Nanobody designs against a Moorena DUF433 protein

The target, a DUF433 domain-containing protein from an unclassified Moorena: MSIQQITTEYIAIDPDYCYGKPRIAGTRMPVAAIAEMYLEMKESLEEIAHKYDLSLAQVHGAMAYYTKGNREQGTGNRE

The starting nanobody (VHH): QVQLVESGGGLVQPGGSLRLSCAASGFTDGYYVYAWFRQAPGKEREGVSWLLSVGGSTTYVDSVKDRFTISRHNANNTVYLQMNMLKPEDTAIYYCAARELTRLGRSPESFDYWGQGTQVTVSS

In silico complex, binder last:
């Protein structure tokens, strides 16, 4: 039984995790946290992957999802 | 009601250490960025350090890197700033601040919740 919904190869949304916000599948790392670390804290994606024991594919997937979600919303908060 | 209350400021000699505390309460469920800002007389408020509540990532302004450490104790939701190797230029009022994760931004204008500040004076 799957207890998470995979919306892209690396991203899951599950009301029981991360307050229902998108996360990296198989982890408790919200997509927005990856975006904060990369965009605001100026960490490289390699540093983020290393610190949290994530693959580069996972962190790139999170950023792709974040960027696409912000672009498609059109009225959301700006980074 | 969100409240941030700083403590731990004081007078210290150059080269000394001080630990600031920020007791945080009243936050709704969610992820937050906690930060320390400081304001010296005649200067604009500037960021010092930032901490992401999920995962614990931190960053620092270059002038305090390797001297200051931001941390957070989850059980009592207290944010700390450990300040080592203090210099006279670190003299300022230090403010604890917070924003929701999705708000984005590192500048004072991006932070919604503020403490009243605690004075740190570094003087011989």
């Amino acid at each position: 039984m799957s207890i998470q919904q995979i919306t892209t190869e690396y991203i899951a949304i599950d009301p029981d995790y991360c307050y229902g916000k998108p996360r990296i599948a198989g982890t408790r790392m919200p997509v927005a946290a990856i975006a904060e670390m990369y965009l605001e804290m100026k960490e490289s994606l390699e540093e983020i992957a290393h610190k949290y024991d994530l693959s580069l594919a996972q962190v790139h997937g999170a950023m792709a999802y974040y960027t696409k979600g912000n672009r498609e919303q059109g009225t959301g908060n700006r980074e | 009601q969100v409240q941030l209350v700083e403590s731990g400021g004081g007078l210290v000699q150059p080269g000394g250490s001080l630990r600031l505390s920020c007791a945080a309460s009243g936050f709704t469920d969610g992820y937050y960025v906690y930060a320390w800002f400081r304001q010296a007389p005649g200067k604009e408020r500037e960021g010092v350090s930032w901490l992401l509540s999920v995962g614990g990532s931190t960053t620092y302004v270059d002038s305090v890197k390797d001297r200051f450490t931001i941390s957070r104790h989850n059980a009592n939701n207290t944010v700390y700033l450990q300040m080592n190797m203090l210099k006279p230029e670190d003299t300022a009022i230090y403010y604890c601040a917070a924003r929701e994760l999705t708000r984005l931004g590192r500048s004072p204008e991006s932070f919604d919740y503020w403490g009243q500040g605690t004075q740190v004076t570094v003087s011989s």

The site is largely helical. Target residues Ala32, Ala33, Glu36, Met37, Glu40 and Met41 face the binder's CDR2 and CDR3, while a target loop carrying Cys18 and Tyr19 meets CDR1. Numbering runs sequentially along each chain. Nothing here has been made or tested, so every structure and binding effect is a prediction. Each design is compared with the parent sequence, meaning the best one so far.

Design 1 is T59V+T102K. Binder Thr59 in CDR2 packs against target Met41, and Thr102 in CDR3 grazes Ala32 and Asn77. The pair gives a predicted gain and becomes the parent sequence. Val59 only brushes Met41 and Lys102 has no steady partner, so the contacts don't explain the improvement.

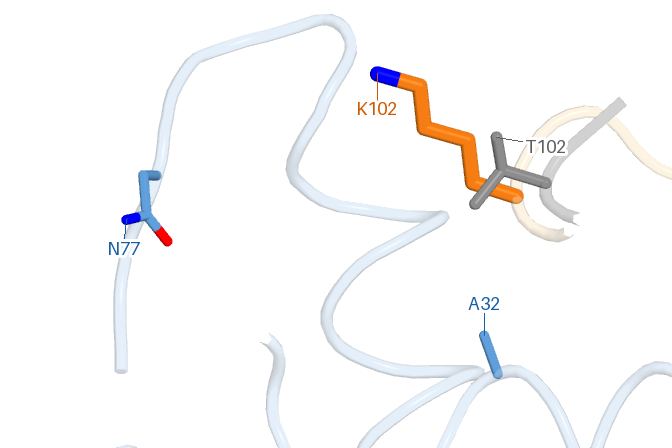
T102K near target Ala32 and Asn77, with the old side chain gray, the new one orange and target residues blue. Dashes in these pictures mark polar contacts in a single prediction; some don't hold up in repeat predictions, and the text doesn't count them.

Design 2, R99P, replaces the CDR3 arginine that forms a salt bridge with target Glu36. The predicted loss is large, and no reliable binding pose emerges. Proline removes the charge and restricts the backbone, and either could be responsible.

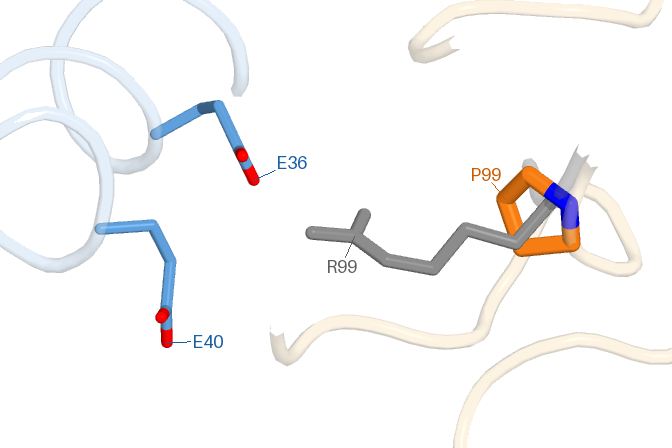
R99P laid onto the parent's pose, with target Glu36 and Glu40.

Design 3, D29H+G30R, changes CDR1, where Asp29 rests on target Tyr19 and Gly30 hardly reaches it. This comes out as a predicted loss. His29 keeps the Tyr19 contact, but Arg30 lands near target Lys21. Repulsion between those positive charges is plausible, though neither swap is tried alone.

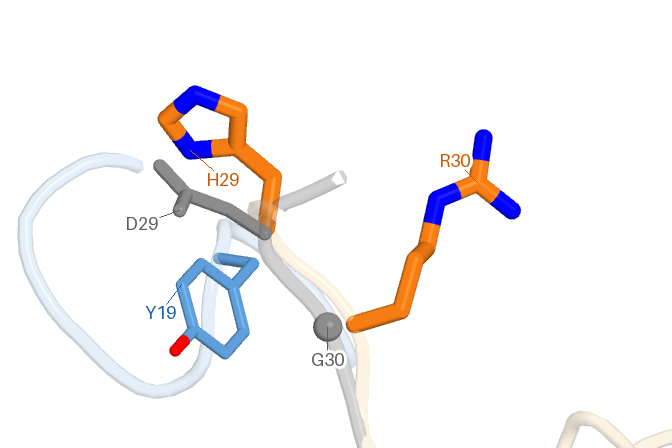
D29H+G30R beside target Tyr19.

Design 4 is Y31E+L52V. Tyr31 in CDR1 lies against target Cys18, Tyr19 and Pro30, while Leu52 in CDR2 covers Ala33, Glu36, Met37 and Met41. A large predicted loss follows, with no dependable pose. Trading an aromatic ring for a charge and shortening the leucine could each weaken a packed patch.

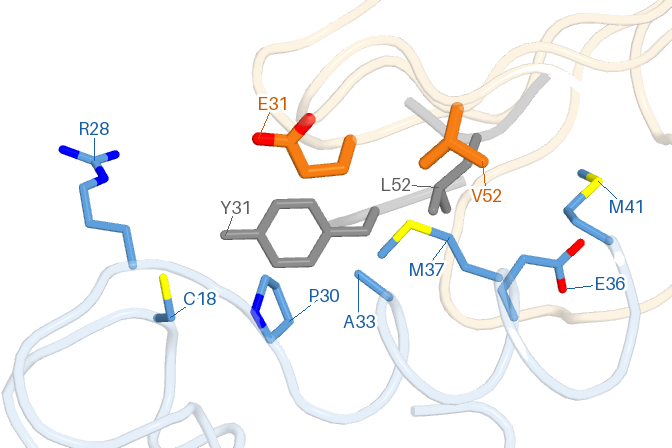
Y31E+L52V with target residues including Cys18, Pro30, Ala33 and Met37.

Design 5, L101I, alters the CDR3 leucine lying on target Ala32, Ala33 and Glu36. The result is a predicted loss. Ile101 keeps only Ala32, and binder Ser57 loses its packing on target Met37. Isoleucine is similarly hydrophobic but branches closer to the backbone, so shape probably matters here.

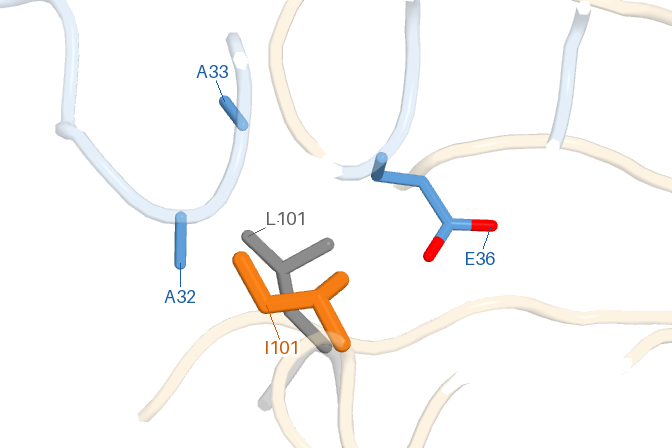
L101I against target Ala32, Ala33 and Glu36.

Design 6, R99G, removes the side chain that pairs with target Glu36. It brings a large predicted loss and leaves the pose uncertain. Since flexible glycine fares badly just as rigid proline does, the missing arginine is the likelier shared cause.

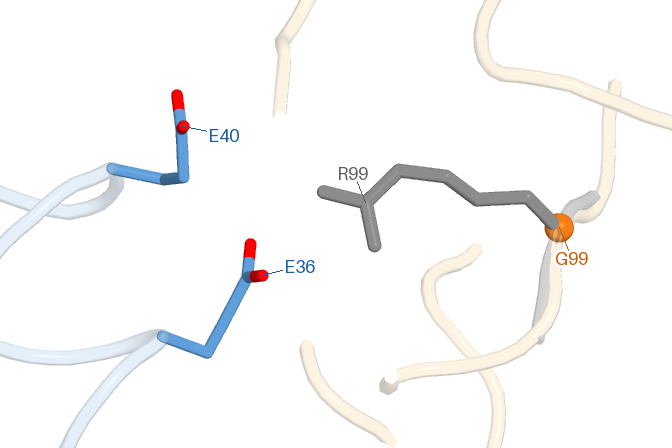
R99G laid onto the parent's pose, with target Glu36 and Glu40.

Design 7 is L52M+L104N. Leu52 sits on target Ala33, Glu36, Met37 and Met41, and Leu104 in CDR3 leans on Glu40. Together the swaps give a predicted loss, without a trustworthy pose. Methionine is more flexible than leucine and asparagine is polar, so either might loosen the packing.

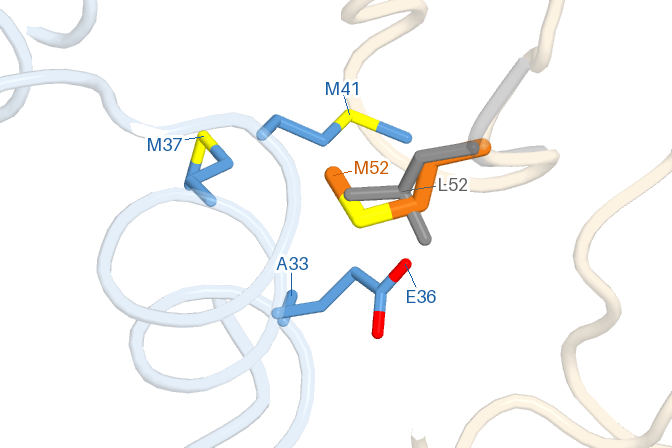
L52M with target Ala33, Glu36, Met37 and Met41.

Design 8 is V59I+S110A. Val59 just brushes target Met41, and Ser110 in CDR3 has no lasting target contact. Here we get a predicted gain, and both swaps join the parent sequence. Ile59 packs on Met41 and Lys42, while Ala110 still has no steady partner. Binder Arg106 gains a salt bridge with target Glu40, although it also nears the like-charged Lys42, and Ser57 loses Met37. Isoleucine's extra carbon probably improves the packing, but an indirect effect of Ala110 remains possible.

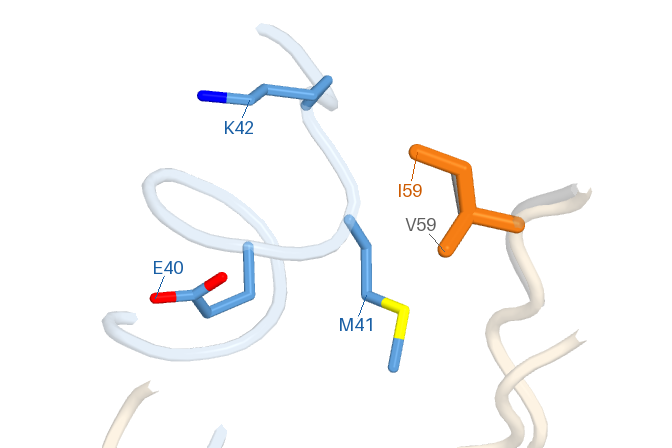
V59I near target Glu40, Met41 and Lys42.

Design 9, Y31L+I59L, replaces the tyrosine touching target Cys18, Tyr19 and Pro30 and the isoleucine touching Met41 and Lys42. The outcome is a large predicted loss. Leu31 retains only Pro30 and Leu59 only Met41. Binder Val54 picks up target Pro30 and Ser57 hydrogen-bonds to target Tyr52, but these apparently cannot offset the reduced coverage.

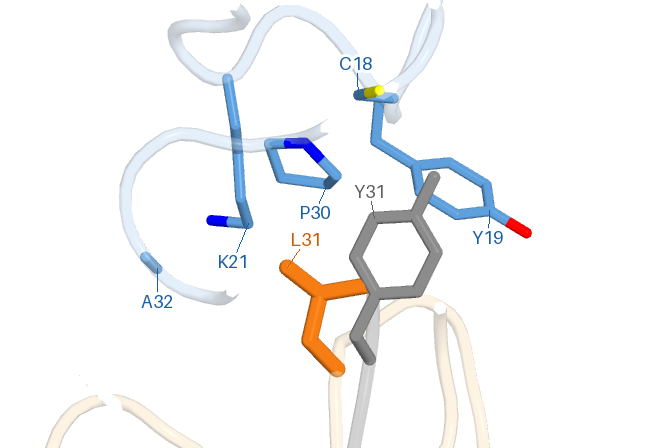
Y31L with target Cys18, Tyr19, Lys21, Pro30 and Ala32.

Design 10 is I59T+G105F. Ile59 contacts target Met41 and Lys42, and the backbone of Gly105 in CDR3 hydrogen-bonds to Glu40. The predicted loss is again large. Thr59 holds only Met41, and Phe105 loses the hydrogen bond, merely skimming Glu40 and Arg78. Binder Arg106 loses its salt bridge, though Ser57 regains target Met37. A bulky ring may disturb the loop's approach to Glu40, with the swap at 59 possibly adding to the cost.

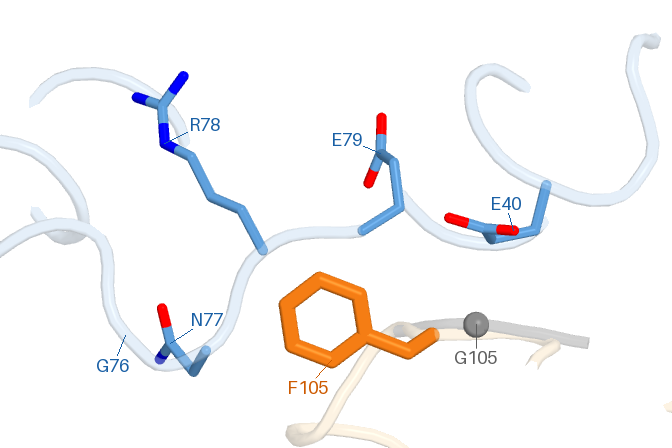
G105F near target Glu40 and the stretch from Gly76 to Glu79.

Design 11, G30P, changes the CDR1 glycine that lightly touches target Tyr19. It yields a predicted gain and becomes the parent sequence. The proline packs on Tyr19, binder Asp29 forms a salt bridge with target Lys21, Tyr31 also reaches Lys21, and Val54 meets target Met29. Binder Gly55 gives up its backbone hydrogen bond to target Tyr52. Proline probably both supplies a packing surface and holds CDR1 in a useful shape.

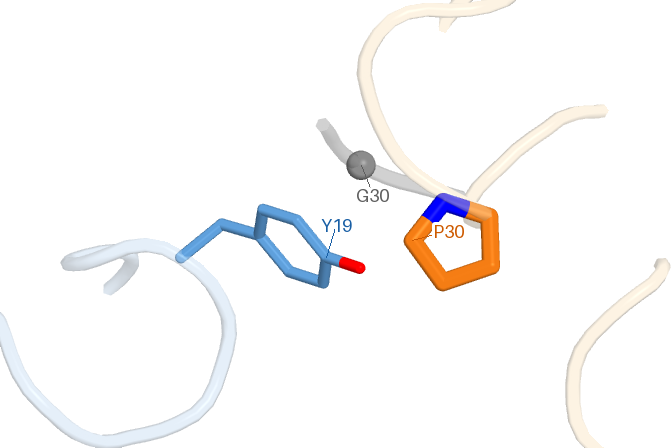
G30P beside target Tyr19, with the old binder laid onto the new pose.

Design 12 is V54F+R99S. Val54 in CDR2 sits against target Met29 and Ala33, and Arg99 pairs with Glu36. There is a large predicted loss, and no convincing pose. Losing the arginine could account for this alone, so we learn little about phenylalanine at 54.

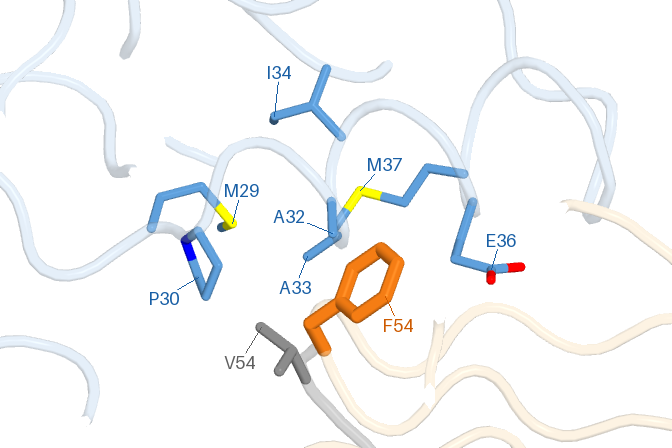
V54F laid onto the parent's pose, with target residues including Met29, Ala33 and Met37.

Design 13, L101N, puts an amide in place of the leucine on target Ala32, Ala33 and Glu36. A large predicted loss results. Asn101 makes only glancing contact with them. Binder Leu52 slips from Ala33 and Met37 toward Met41, and Val33 loses Glu36, although Ser53 gains hydrogen bonds to that glutamate. Taken with isoleucine, this suggests the position needs both leucine's shape and its nonpolar surface.

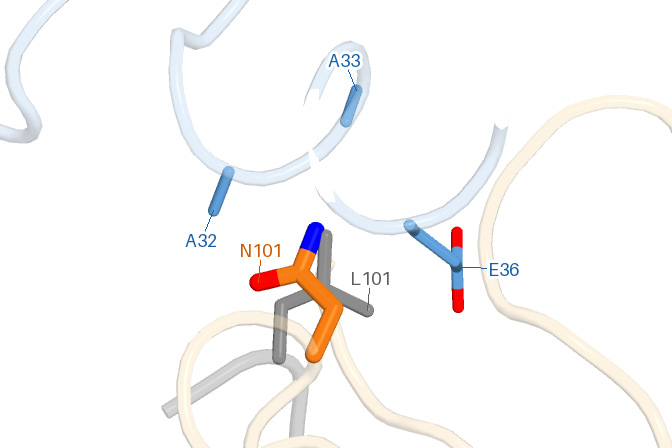
L101N against target Ala32, Ala33 and Glu36.

Design 14, R99N, puts a neutral polar residue where arginine bridges to target Glu36. The swap causes a large predicted loss. Asn99 finds no steady partner and the pose shifts. CDR1 loses contacts with target Tyr19 and Cys18, while new ones form with Met29, Met41 and Tyr52. The arginine seems to help position the whole binder.

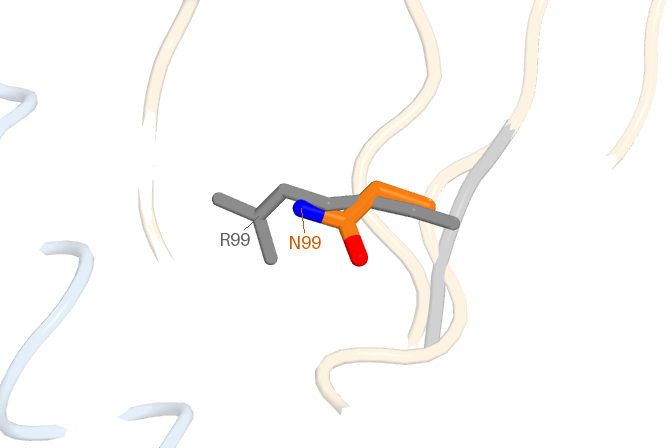
R99N with the old binder laid onto the new pose and no target residue close enough to draw.

Design 15 is P30E+R99K. Binder Pro30 rests on target Tyr19, and Arg99 pairs with Glu36. This pair shows a large predicted loss. Lys99 keeps the salt bridge, but Glu30 has no stable contact and Tyr31 loses target Lys21. Binder Trp50 and Arg106 add packing on target Met41 and Glu40, respectively. Losing the proline may be the problem, or lysine may be a poor substitute despite its charge.

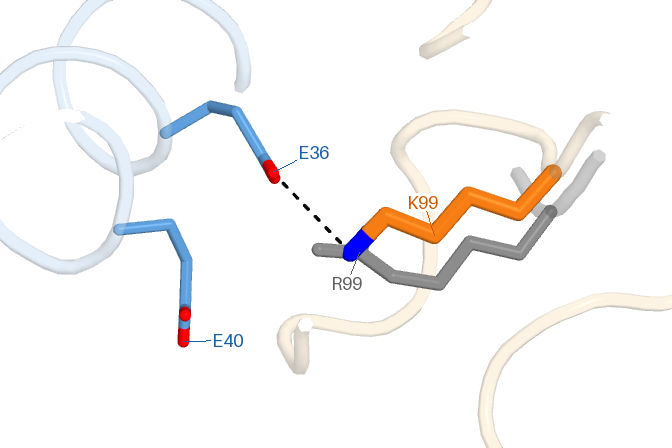
R99K with target Glu36 and Glu40.

Design 16, L52S+S57T, changes two CDR2 residues. Leu52 packs on target Ala33, Glu36 and Met37, while Ser57 touches Met41 and hydrogen-bonds to Glu43 and Lys51. The predicted loss is large, and the pose is unresolved. Serine likely leaves the nonpolar patch uncovered, and threonine's methyl might also crowd the hydrogen bonds.

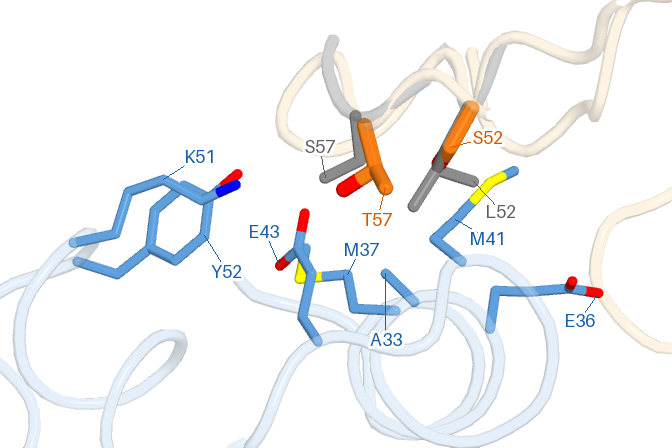
L52S+S57T laid onto the parent's pose, with target residues including Ala33, Met37, Glu43 and Lys51.

The best overall is design 11, carrying G30P+T59I+T102K+S110A. It is a large predicted gain over the start, with a confidently modelled interface.

Its sequence: QVQLVESGGGLVQPGGSLRLSCAASGFTDPYYVYAWFRQAPGKEREGVSWLLSVGGSTIYVDSVKDRFTISRHNANNTVYLQMNMLKPEDTAIYYCAARELKRLGRSPEAFDYWGQGTQVTVSS

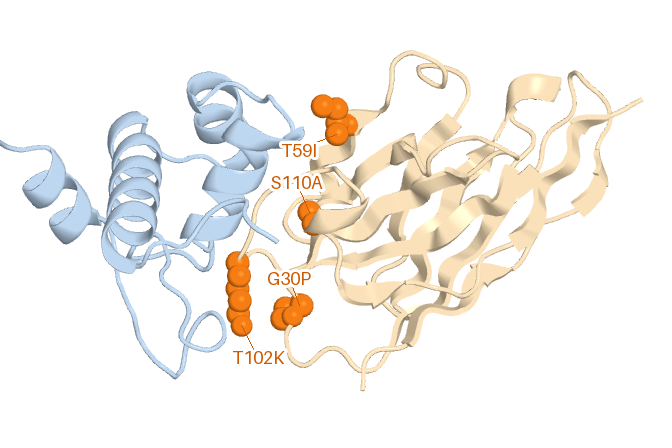
The final complex, with the target pale blue, the binder pale orange and side chains that differ from the start as orange spheres.

For this target, the predictions most clearly favor binder Arg99 paired with target Glu36, Leu101 lying over target Ala32 and Ala33, and proline at binder position 30 against target Tyr19. Single swaps support all three.

Paired swaps give weaker support for the rest. In CDR1, they favor aromatic Tyr31 against the target loop and acidic Asp29 near target Lys21. In CDR2, they favor Leu52 on target Ala33 and Met37, Ile59 on Met41 and Lys42, and small, polar Ser57 by Glu43 and Lys51. In CDR3, the modelled grip on target Glu40 combines Leu104 packing, the Gly105 backbone and an Arg106 salt bridge.

The predictions argue against uncharged residues at binder position 99 and against polar or differently branched ones at 101. More tentatively, they disfavor positive charge near target Lys21, smaller side chains at binder positions 31 and 52, and bulk at 105.